Biochemist: What are the two sequences?

Structural biologist: The target is a polymer-forming cytoskeletal protein from Polynucleobacter, possibly just one domain: MFEFSKKGPMADTQLTYQTTVGTGSSVTGNFTHRGNMLLSGHLVGDIHQDDAAPDAANGFTAVIGKTGFLEGDIHSAHAIIIGRINGSVLAKGRVEVYPGAVVCGDITYTQINVHPDAKVNGNLKCLLPDTLNIAATTTEVDDLASNVVLMTKAEGA

The starting binder is a nanobody, numbered sequentially rather than by an antibody scheme: QVQLVESGGGLVQTGDSLRLSCAASGRTSSIYAMGWFRQAPGKERELVAAINWSSGSTYYADFAKGRFTISRDNAKNMLYLRMSSLKPEDTAVYYCAANTHYSGRIIEELFFYWGQGTQVTVSS

Folding the sequences together gives this model.
Amino acid sequence: MFEFSKKGPMADTQLTYQTTVGTGSSVTGNFTHRGNMLLSGHLVGDIHQDDAAPDAANGFTAVIGKTGFLEGDIHSAHAIIIGRINGSVLAKGRVEVYPGAVVCGDITYTQINVHPDAKVNGNLKCLLPDTLNIAATTTEVDDLASNVVLMTKAEGA
Amino acid sequence: QVQLVESGGGLVQTGDSLRLSCAASGRTSSIYAMGWFRQAPGKERELVAAINWSSGSTYYADFAKGRFTISRDNAKNMLYLRMSSLKPEDTAVYYCAANTHYSGRIIEELFFYWGQGTQVTVSS
Repeated sequence: MFEFSKKGPMADTQLTYQTTVGTGSSVTGNFTHRGNMLLSGHLVGDIHQDDAAPDAANGFTAVIGKTGFLEGDIHSAHAIIIGRINGSVLAKGRVEVYPGAVVCGDITYTQINVHPDAKVNGNLKCLLPDTLNIAATTTEVDDLASNVVLMTKAEGA
Repeated sequence: QVQLVESGGGLVQTGDSLRLSCAASGRTSSIYAMGWFRQAPGKERELVAAINWSSGSTYYADFAKGRFTISRDNAKNMLYLRMSSLKPEDTAVYYCAANTHYSGRIIEELFFYWGQGTQVTVSS
């Protein structure tokens, strides 16, 4: 018997932030964060995570808080959207979009959760595993996550 | 719409125990999770403990483990925090908070409903 992904009671749900932009604050320019970031103010520019940080192995989360407004793109590994983003989320990992959130732009992800009453106006683009990309042939069910309805492609290796 | 009212705060001595209560009213069927947060003077508000309302699964901040116990009574719509071995650094305003949408996450940003807070003061 193995216990893959077994979580303790709610333990994986807590985030701590090394960077916070508070309500009423405004920043212009691109921002690179180590650790998790909370945006509750207004940022004009892109958010990047520091991929070279020694603690970056599981990726960092950019959180757009309830009062947060991002005009630009998120390049962090994970994203949690509670407020508003005018731009795209280019995550390699998990994206969560909560009730009341507004996303005007595309969302790239490997896992996604879009809650009721969240508003997303853009394409959802699932990143496929490298083995599927290398195979060069897909069952079209996998390609439908790329925002294109295609005829079934031939199977291959 | 959920309303939350805390009670049970007060002045106690180091080493004492105290039980906080939170009464939830209004559209309580929408509650997904509840938690206790605290804010000491000059510090940011921090999570103390949280509980999933239906499953009873719990989370505790590191400083609370072994000393604090969160519990709930779904039938009475009551949330509790039993605090033992209190220290002066536990002095804070304690808030009850509720999250009314599905999430596996316990972060302050997802708690949209808050009580007024109850003061806990732990003297030396």

Biochemist: Where does it sit?

Structural biologist: The target offers an N-terminal stretch from M10 to Y17, strand residues L38, I80, R94 and E96, and loop residues I82, Y98, P99 and H115. The nanobody meets them mostly through CDR3, with Y59 from CDR2. All structures and binding effects here are computed, not measured.

Biochemist: Take the binder edit E109V. What does the glutamate touch?

Structural biologist: This CDR3 residue hydrogen-bonds to target Y17 and rests against Y17 and L38. The predicted effect is strongly negative, with no reliable binding pose. Valine is shorter and cannot accept that hydrogen bond, which probably matters.

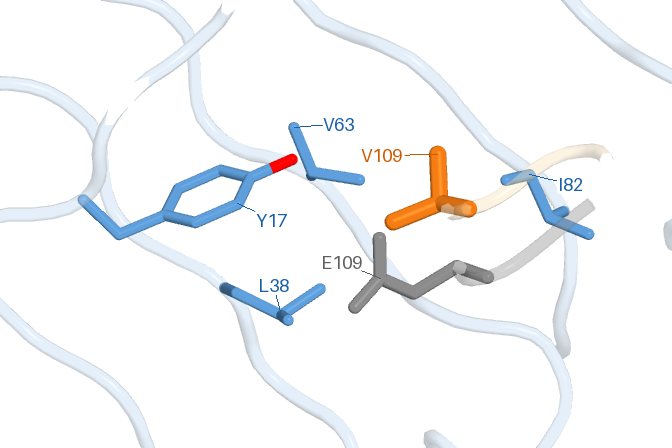
E109V beside target Y17, L38, V63 and I82, with the old side chain gray, the new one orange and target residues blue. Dashes in these pictures mark polar contacts in a single prediction; the text counts only contacts that most of the models share.

Biochemist: And S57V, in CDR2?

Structural biologist: The serine only grazes target P9 and M10. The predicted effect is neutral. Valine finds no lasting contact, and the binder shifts, losing the packing of Y59 on target Q14 and I106 on target M10. The starting design remains the baseline.

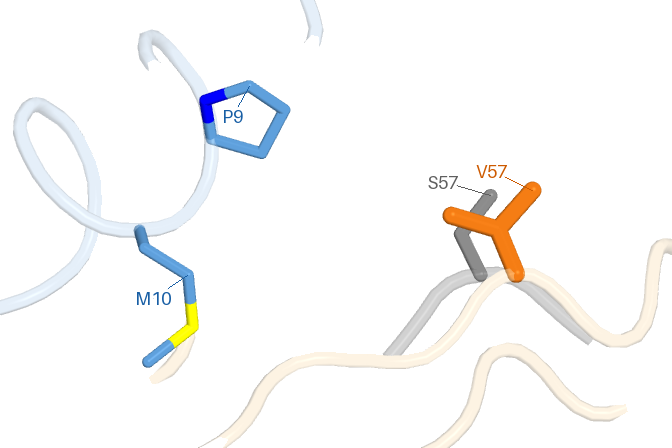
S57V with target P9 and M10.

Biochemist: What about R105P?

Structural biologist: In CDR3, R105 lies against target I80 and E96 and forms a salt bridge with E96, though the like-charged R94 is close. The edit comes out neutral in the prediction and is not kept. Proline nestles against target M10, L15 and I80 in an altered pose, where binder Y32 hydrogen-bonds to target D12. These new contacts may offset the lost salt bridge.

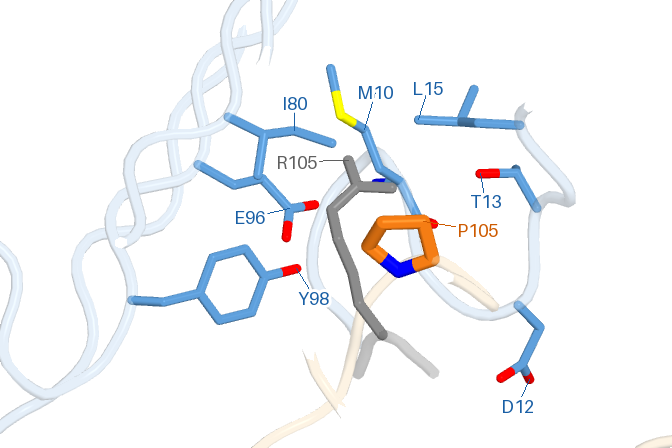
R105P among target M10, L15, I80 and E96.

Biochemist: How does A33T fare?

Structural biologist: A33, in CDR1, has no consistent contact with the target. The predicted effect is positive, and this design becomes the baseline. Threonine makes no steady contact either, and binder Y102 stops packing on target H115, so the contacts don't explain the gain.

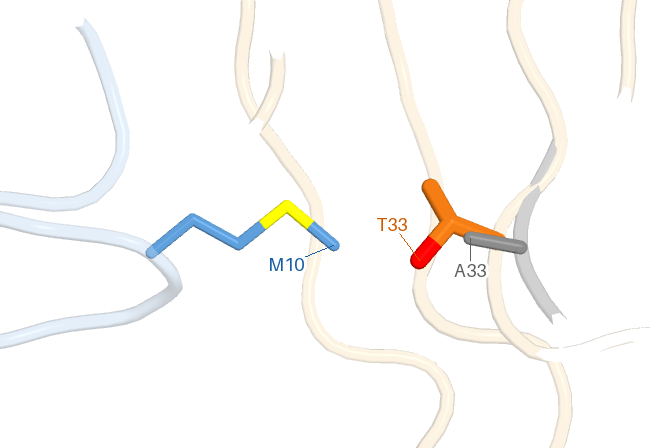
A33T with target M10.

Biochemist: Suppose the edit is E109W.

Structural biologist: In this baseline, E109 hydrogen-bonds to target Y17 and leans on L38. The predicted effect is large and negative, and no convincing pose emerges. Both a small and a large hydrophobic replacement fare badly, suggesting that the site needs the glutamate's hydrogen-bond acceptor and reach.

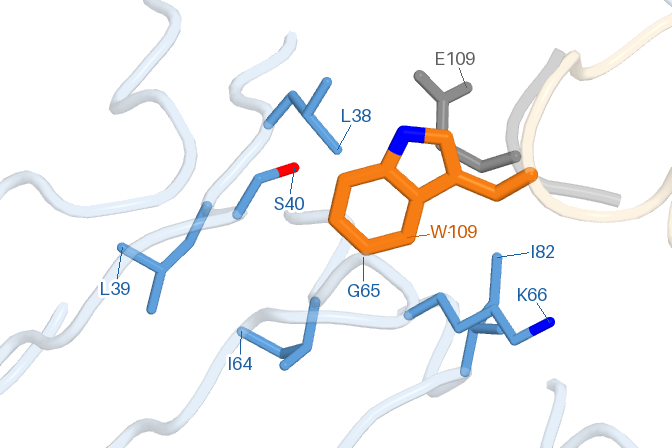
E109W laid onto the earlier design's pose, near target L38, K66 and I82.

Biochemist: What happens with I106H?

Structural biologist: This CDR3 isoleucine touches target M10 and T13, pairs backbone to backbone with T13, and makes a backbone hydrogen bond to Q14. Histidine has a strongly negative predicted effect, leaving no trustworthy pose. A flat, polar ring may fit poorly where the two backbones come together.

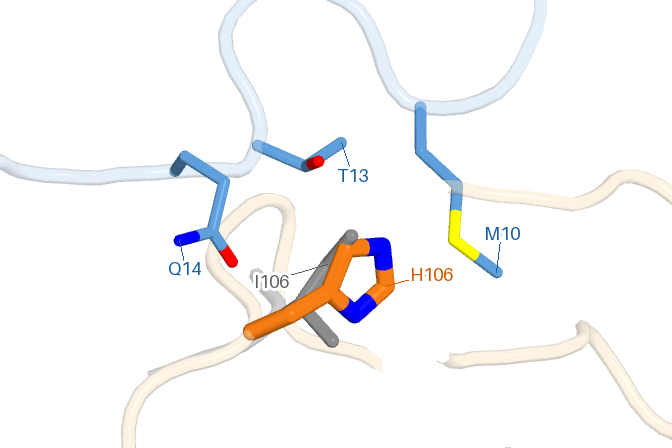
I106H laid onto the earlier design's pose, with target M10, T13 and Q14.

Biochemist: And Y102K, also in CDR3?

Structural biologist: Y102 holds target H115 through a backbone hydrogen bond. The predicted effect is positive, so K102 joins T33 in the baseline. Lysine keeps that bond while the pose moves: binder R105 gains a hydrogen bond to the backbone of target D12, and F112 regains target K66, although H101 leaves target Y98. The benefit is probably indirect, since lysine adds no contact of its own.

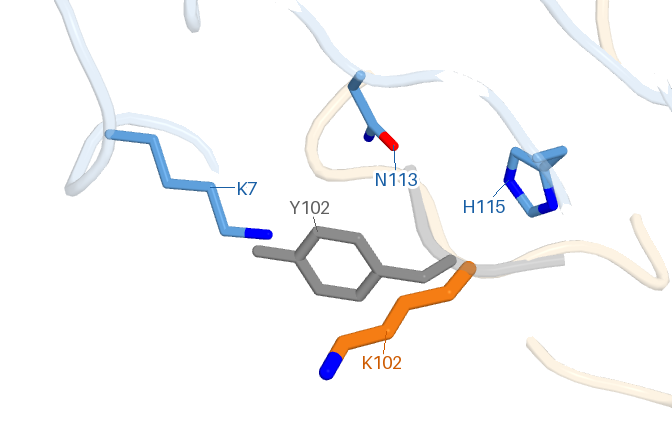
Y102K near target K7, N113 and H115.

Biochemist: What does I106V do?

Structural biologist: I106 now packs on target T13 and has backbone hydrogen bonds to T13 and Q14. The predicted effect is neutral, and the baseline stands. Valine touches target M10 and Q14 and retains a backbone bond to T13, so a smaller aliphatic side chain seems acceptable.

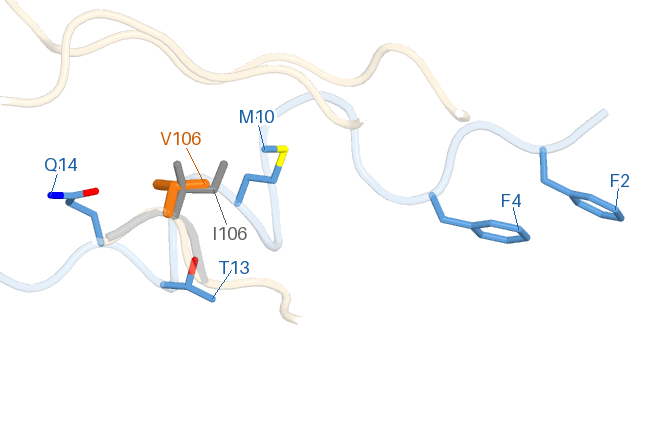
I106V with target M10, T13 and Q14.

Biochemist: How about Y59W?

Structural biologist: This CDR2 tyrosine rests on target Q14. Tryptophan makes no appreciable predicted difference and is not adopted. It keeps Q14 and reaches target F4, while binder K102 loses its bond to target H115. Either aromatic ring appears able to cover Q14.

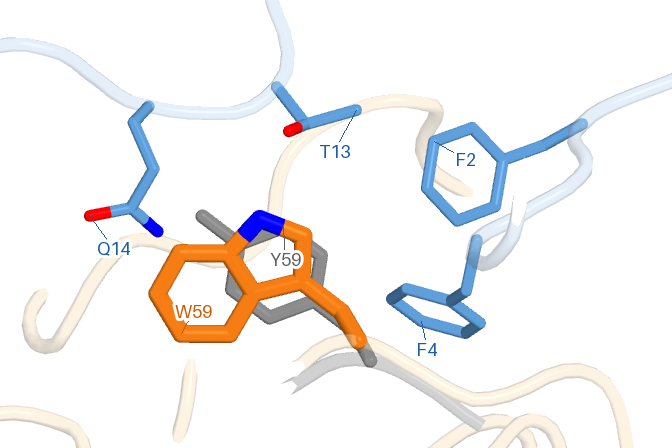
Y59W beside target F2, F4, T13 and Q14.

Biochemist: And G104A?

Structural biologist: The CDR3 glycine just brushes target T13. The predicted effect is neutral, so glycine stays. The binder moves, but alanine still only skims T13; its methyl group apparently finds little to grip.

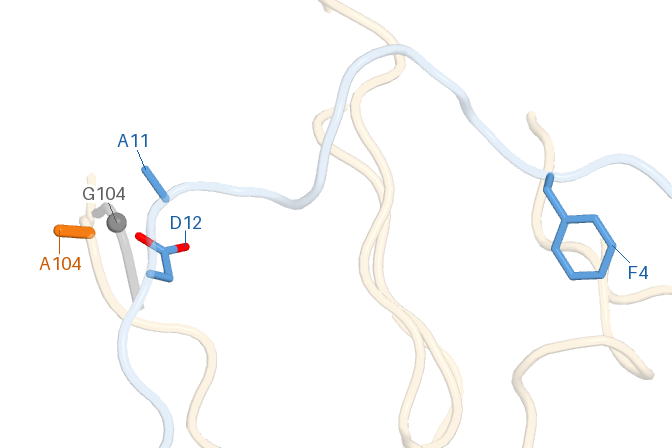
G104A near target F4, A11 and D12.

Biochemist: What comes of R105L?

Structural biologist: Besides its packing and its salt bridge to target E96, R105 in this baseline hydrogen-bonds to the target backbone at M10 and D12. The predicted effect is negative, and large. Leucine retains only target I80, the pose changes, and binder E109 stops packing on target Y17. Arginine probably ties the target's N-terminal stretch to its strands, a polar link leucine cannot supply.

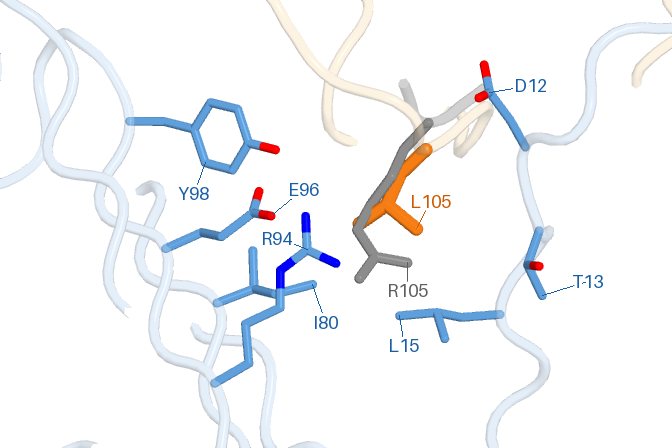
R105L among target D12, I80, R94 and E96.

Biochemist: And K102R?

Structural biologist: K102 has the backbone hydrogen bond to target H115. Arginine is neutral in its predicted effect, and lysine is retained. The new residue only grazes target Y98 and H115, which suggests that the bond is dispensable.

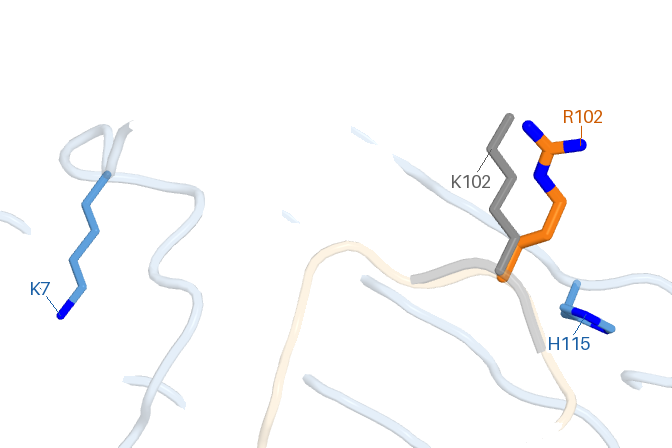
K102R with target K7 and H115.

Biochemist: What about L110Y?

Structural biologist: L110, in CDR3, packs against target I82 and Y98. For tyrosine the predicted effect is strongly negative, with no dependable pose. Its ring may be too bulky for that hydrophobic spot, or its hydroxyl unwelcome.

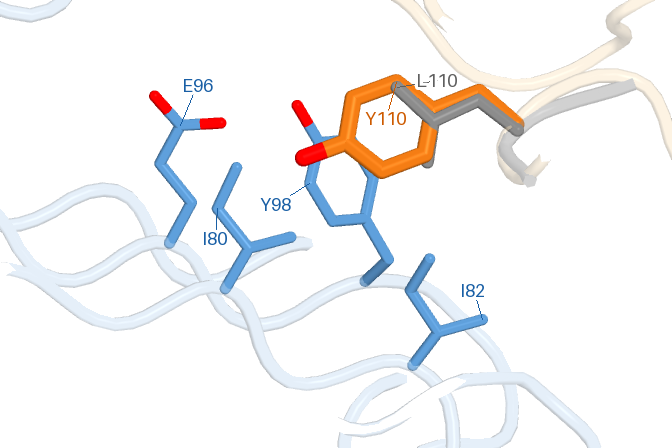
L110Y laid onto the earlier design's pose, among target I80, I82, E96 and Y98.

Biochemist: Then how does L110F do?

Structural biologist: It replaces the same leucine against target I82 and Y98. Again the predicted effect is heavily negative and no pose is credible. Phenylalanine lacks the hydroxyl, so the ring's size and shape are the likelier problem in both designs.

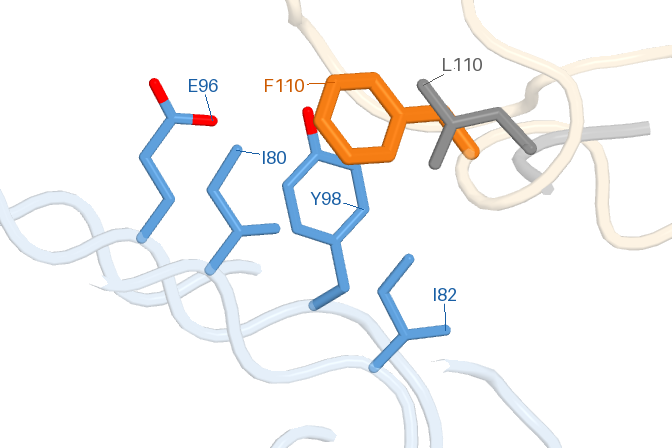
L110F among target I80, I82, E96 and Y98.

Biochemist: And S103G?

Structural biologist: This CDR3 serine sits against target Y98 and hydrogen-bonds to it. The predicted effect is negative. Glycine has no lasting target contact, and binder I106 loses its backbone pairing with target T13. Removing the hydroxyl and adding flexibility probably loosens the loop.

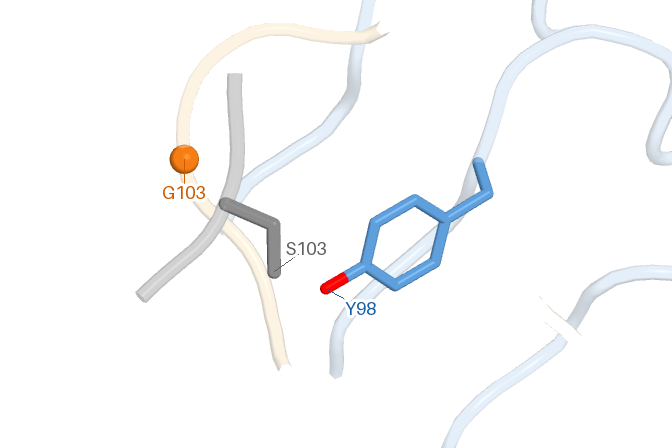
S103G with target Y98.

Biochemist: What does F112W bring?

Structural biologist: F112, late in CDR3, lies on target K66 and I82. The predicted effect is neutral, leaving the baseline as it is. Tryptophan covers the same pair in a shifted pose, with hydrogen bonds gained and lost elsewhere. There seems to be room for a larger ring but no reward.

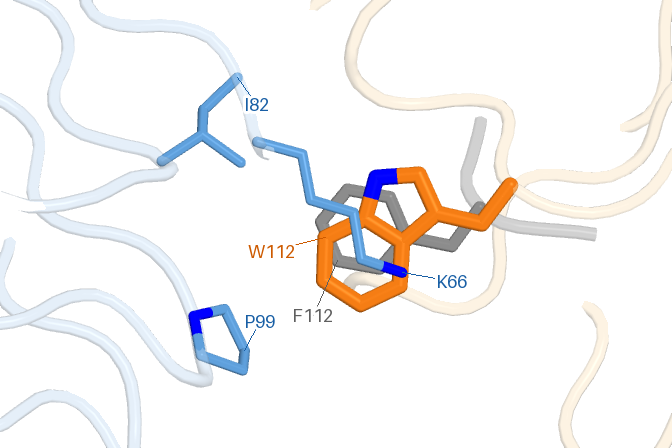
F112W beside target K66, I82 and P99.

Biochemist: How does R105P behave on this baseline?

Structural biologist: The arginine here packs on target I80, pairs with E96 and bonds to the M10 and D12 backbone. This time the predicted effect is negative. Proline touches target L15 and I80, the pose moves, and binder S103 rearranges its hydrogen bonds. Arginine lacked those bonds to the backbone in the starting design, so there may now be more to lose. The contacts don't clearly show why leucine costs more than proline.

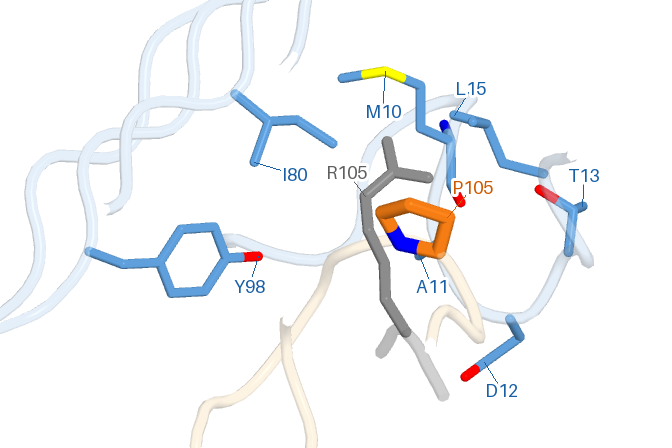
R105P among target M10, D12, L15 and I80.

Biochemist: And I106L?

Structural biologist: The isoleucine packs on target T13, with backbone hydrogen bonds to T13 and Q14. The predicted effect is positive, and the edit enters the baseline. Leucine keeps both T13 interactions but not the Q14 bond. Binder H101 returns to target Y98, while K102 lets go of target H115 and F112 of target K66. Moving the side chain's branch away from the backbone may ease the fit, though the contacts alone don't establish that.

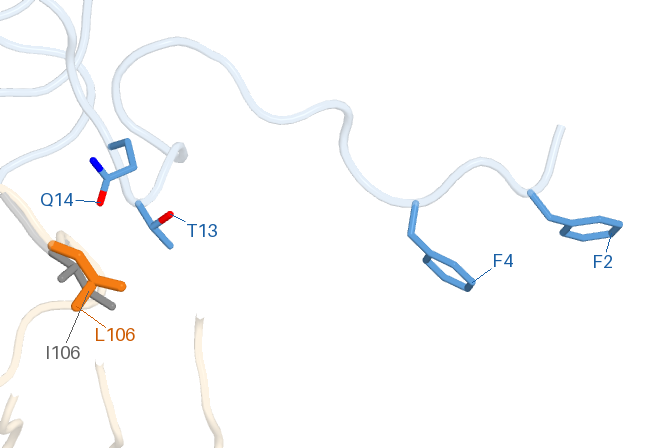
I106L with target F2, F4, T13 and Q14.

Biochemist: Which design is best overall?

Structural biologist: The one carrying A33T, Y102K and I106L. Its predicted gain over the start is large, and its modelled interface is moderately confident: QVQLVESGGGLVQTGDSLRLSCAASGRTSSIYTMGWFRQAPGKERELVAAINWSSGSTYYADFAKGRFTISRDNAKNMLYLRMSSLKPEDTAVYYCAANTHKSGRLIEELFFYWGQGTQVTVSS

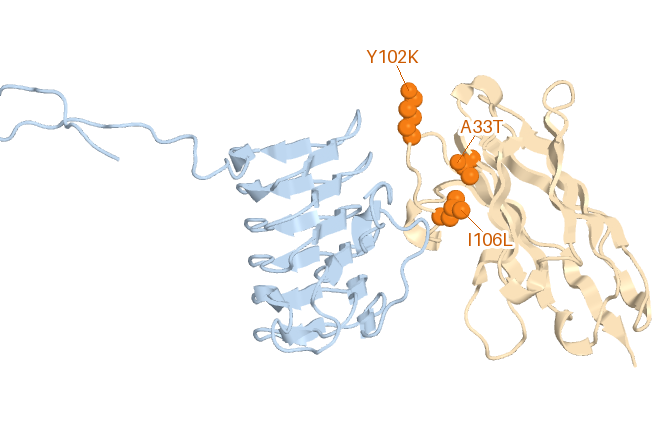
The whole final complex, with the target pale blue, the binder pale orange and the side chains that differ from the start as orange spheres.

Biochemist: So what does this target want from a binder?

Structural biologist: The predictions favor a CDR3 that joins the target's N-terminal stretch to the surface around I80, I82 and Y98. That means glutamate at binder position 109 for target Y17, leucine at 110 against target I82 and Y98, and serine at 103 bonding to Y98. In the improved designs they favor arginine at 105, linking target E96 to the M10 and D12 backbone. Position 106 suits an aliphatic residue, preferably leucine, with its backbone paired to target T13.

Around that core, either aromatic tried serves at binder positions 59 and 112, while H101 and I107 add packing but go untested. Threonine at 33 and lysine or arginine at 102 are favored, probably indirectly. The predictions argue against hydrophobic replacements at 109, aromatic rings at 110, histidine at 106, glycine at 103, and giving up R105 once it holds the target's backbone.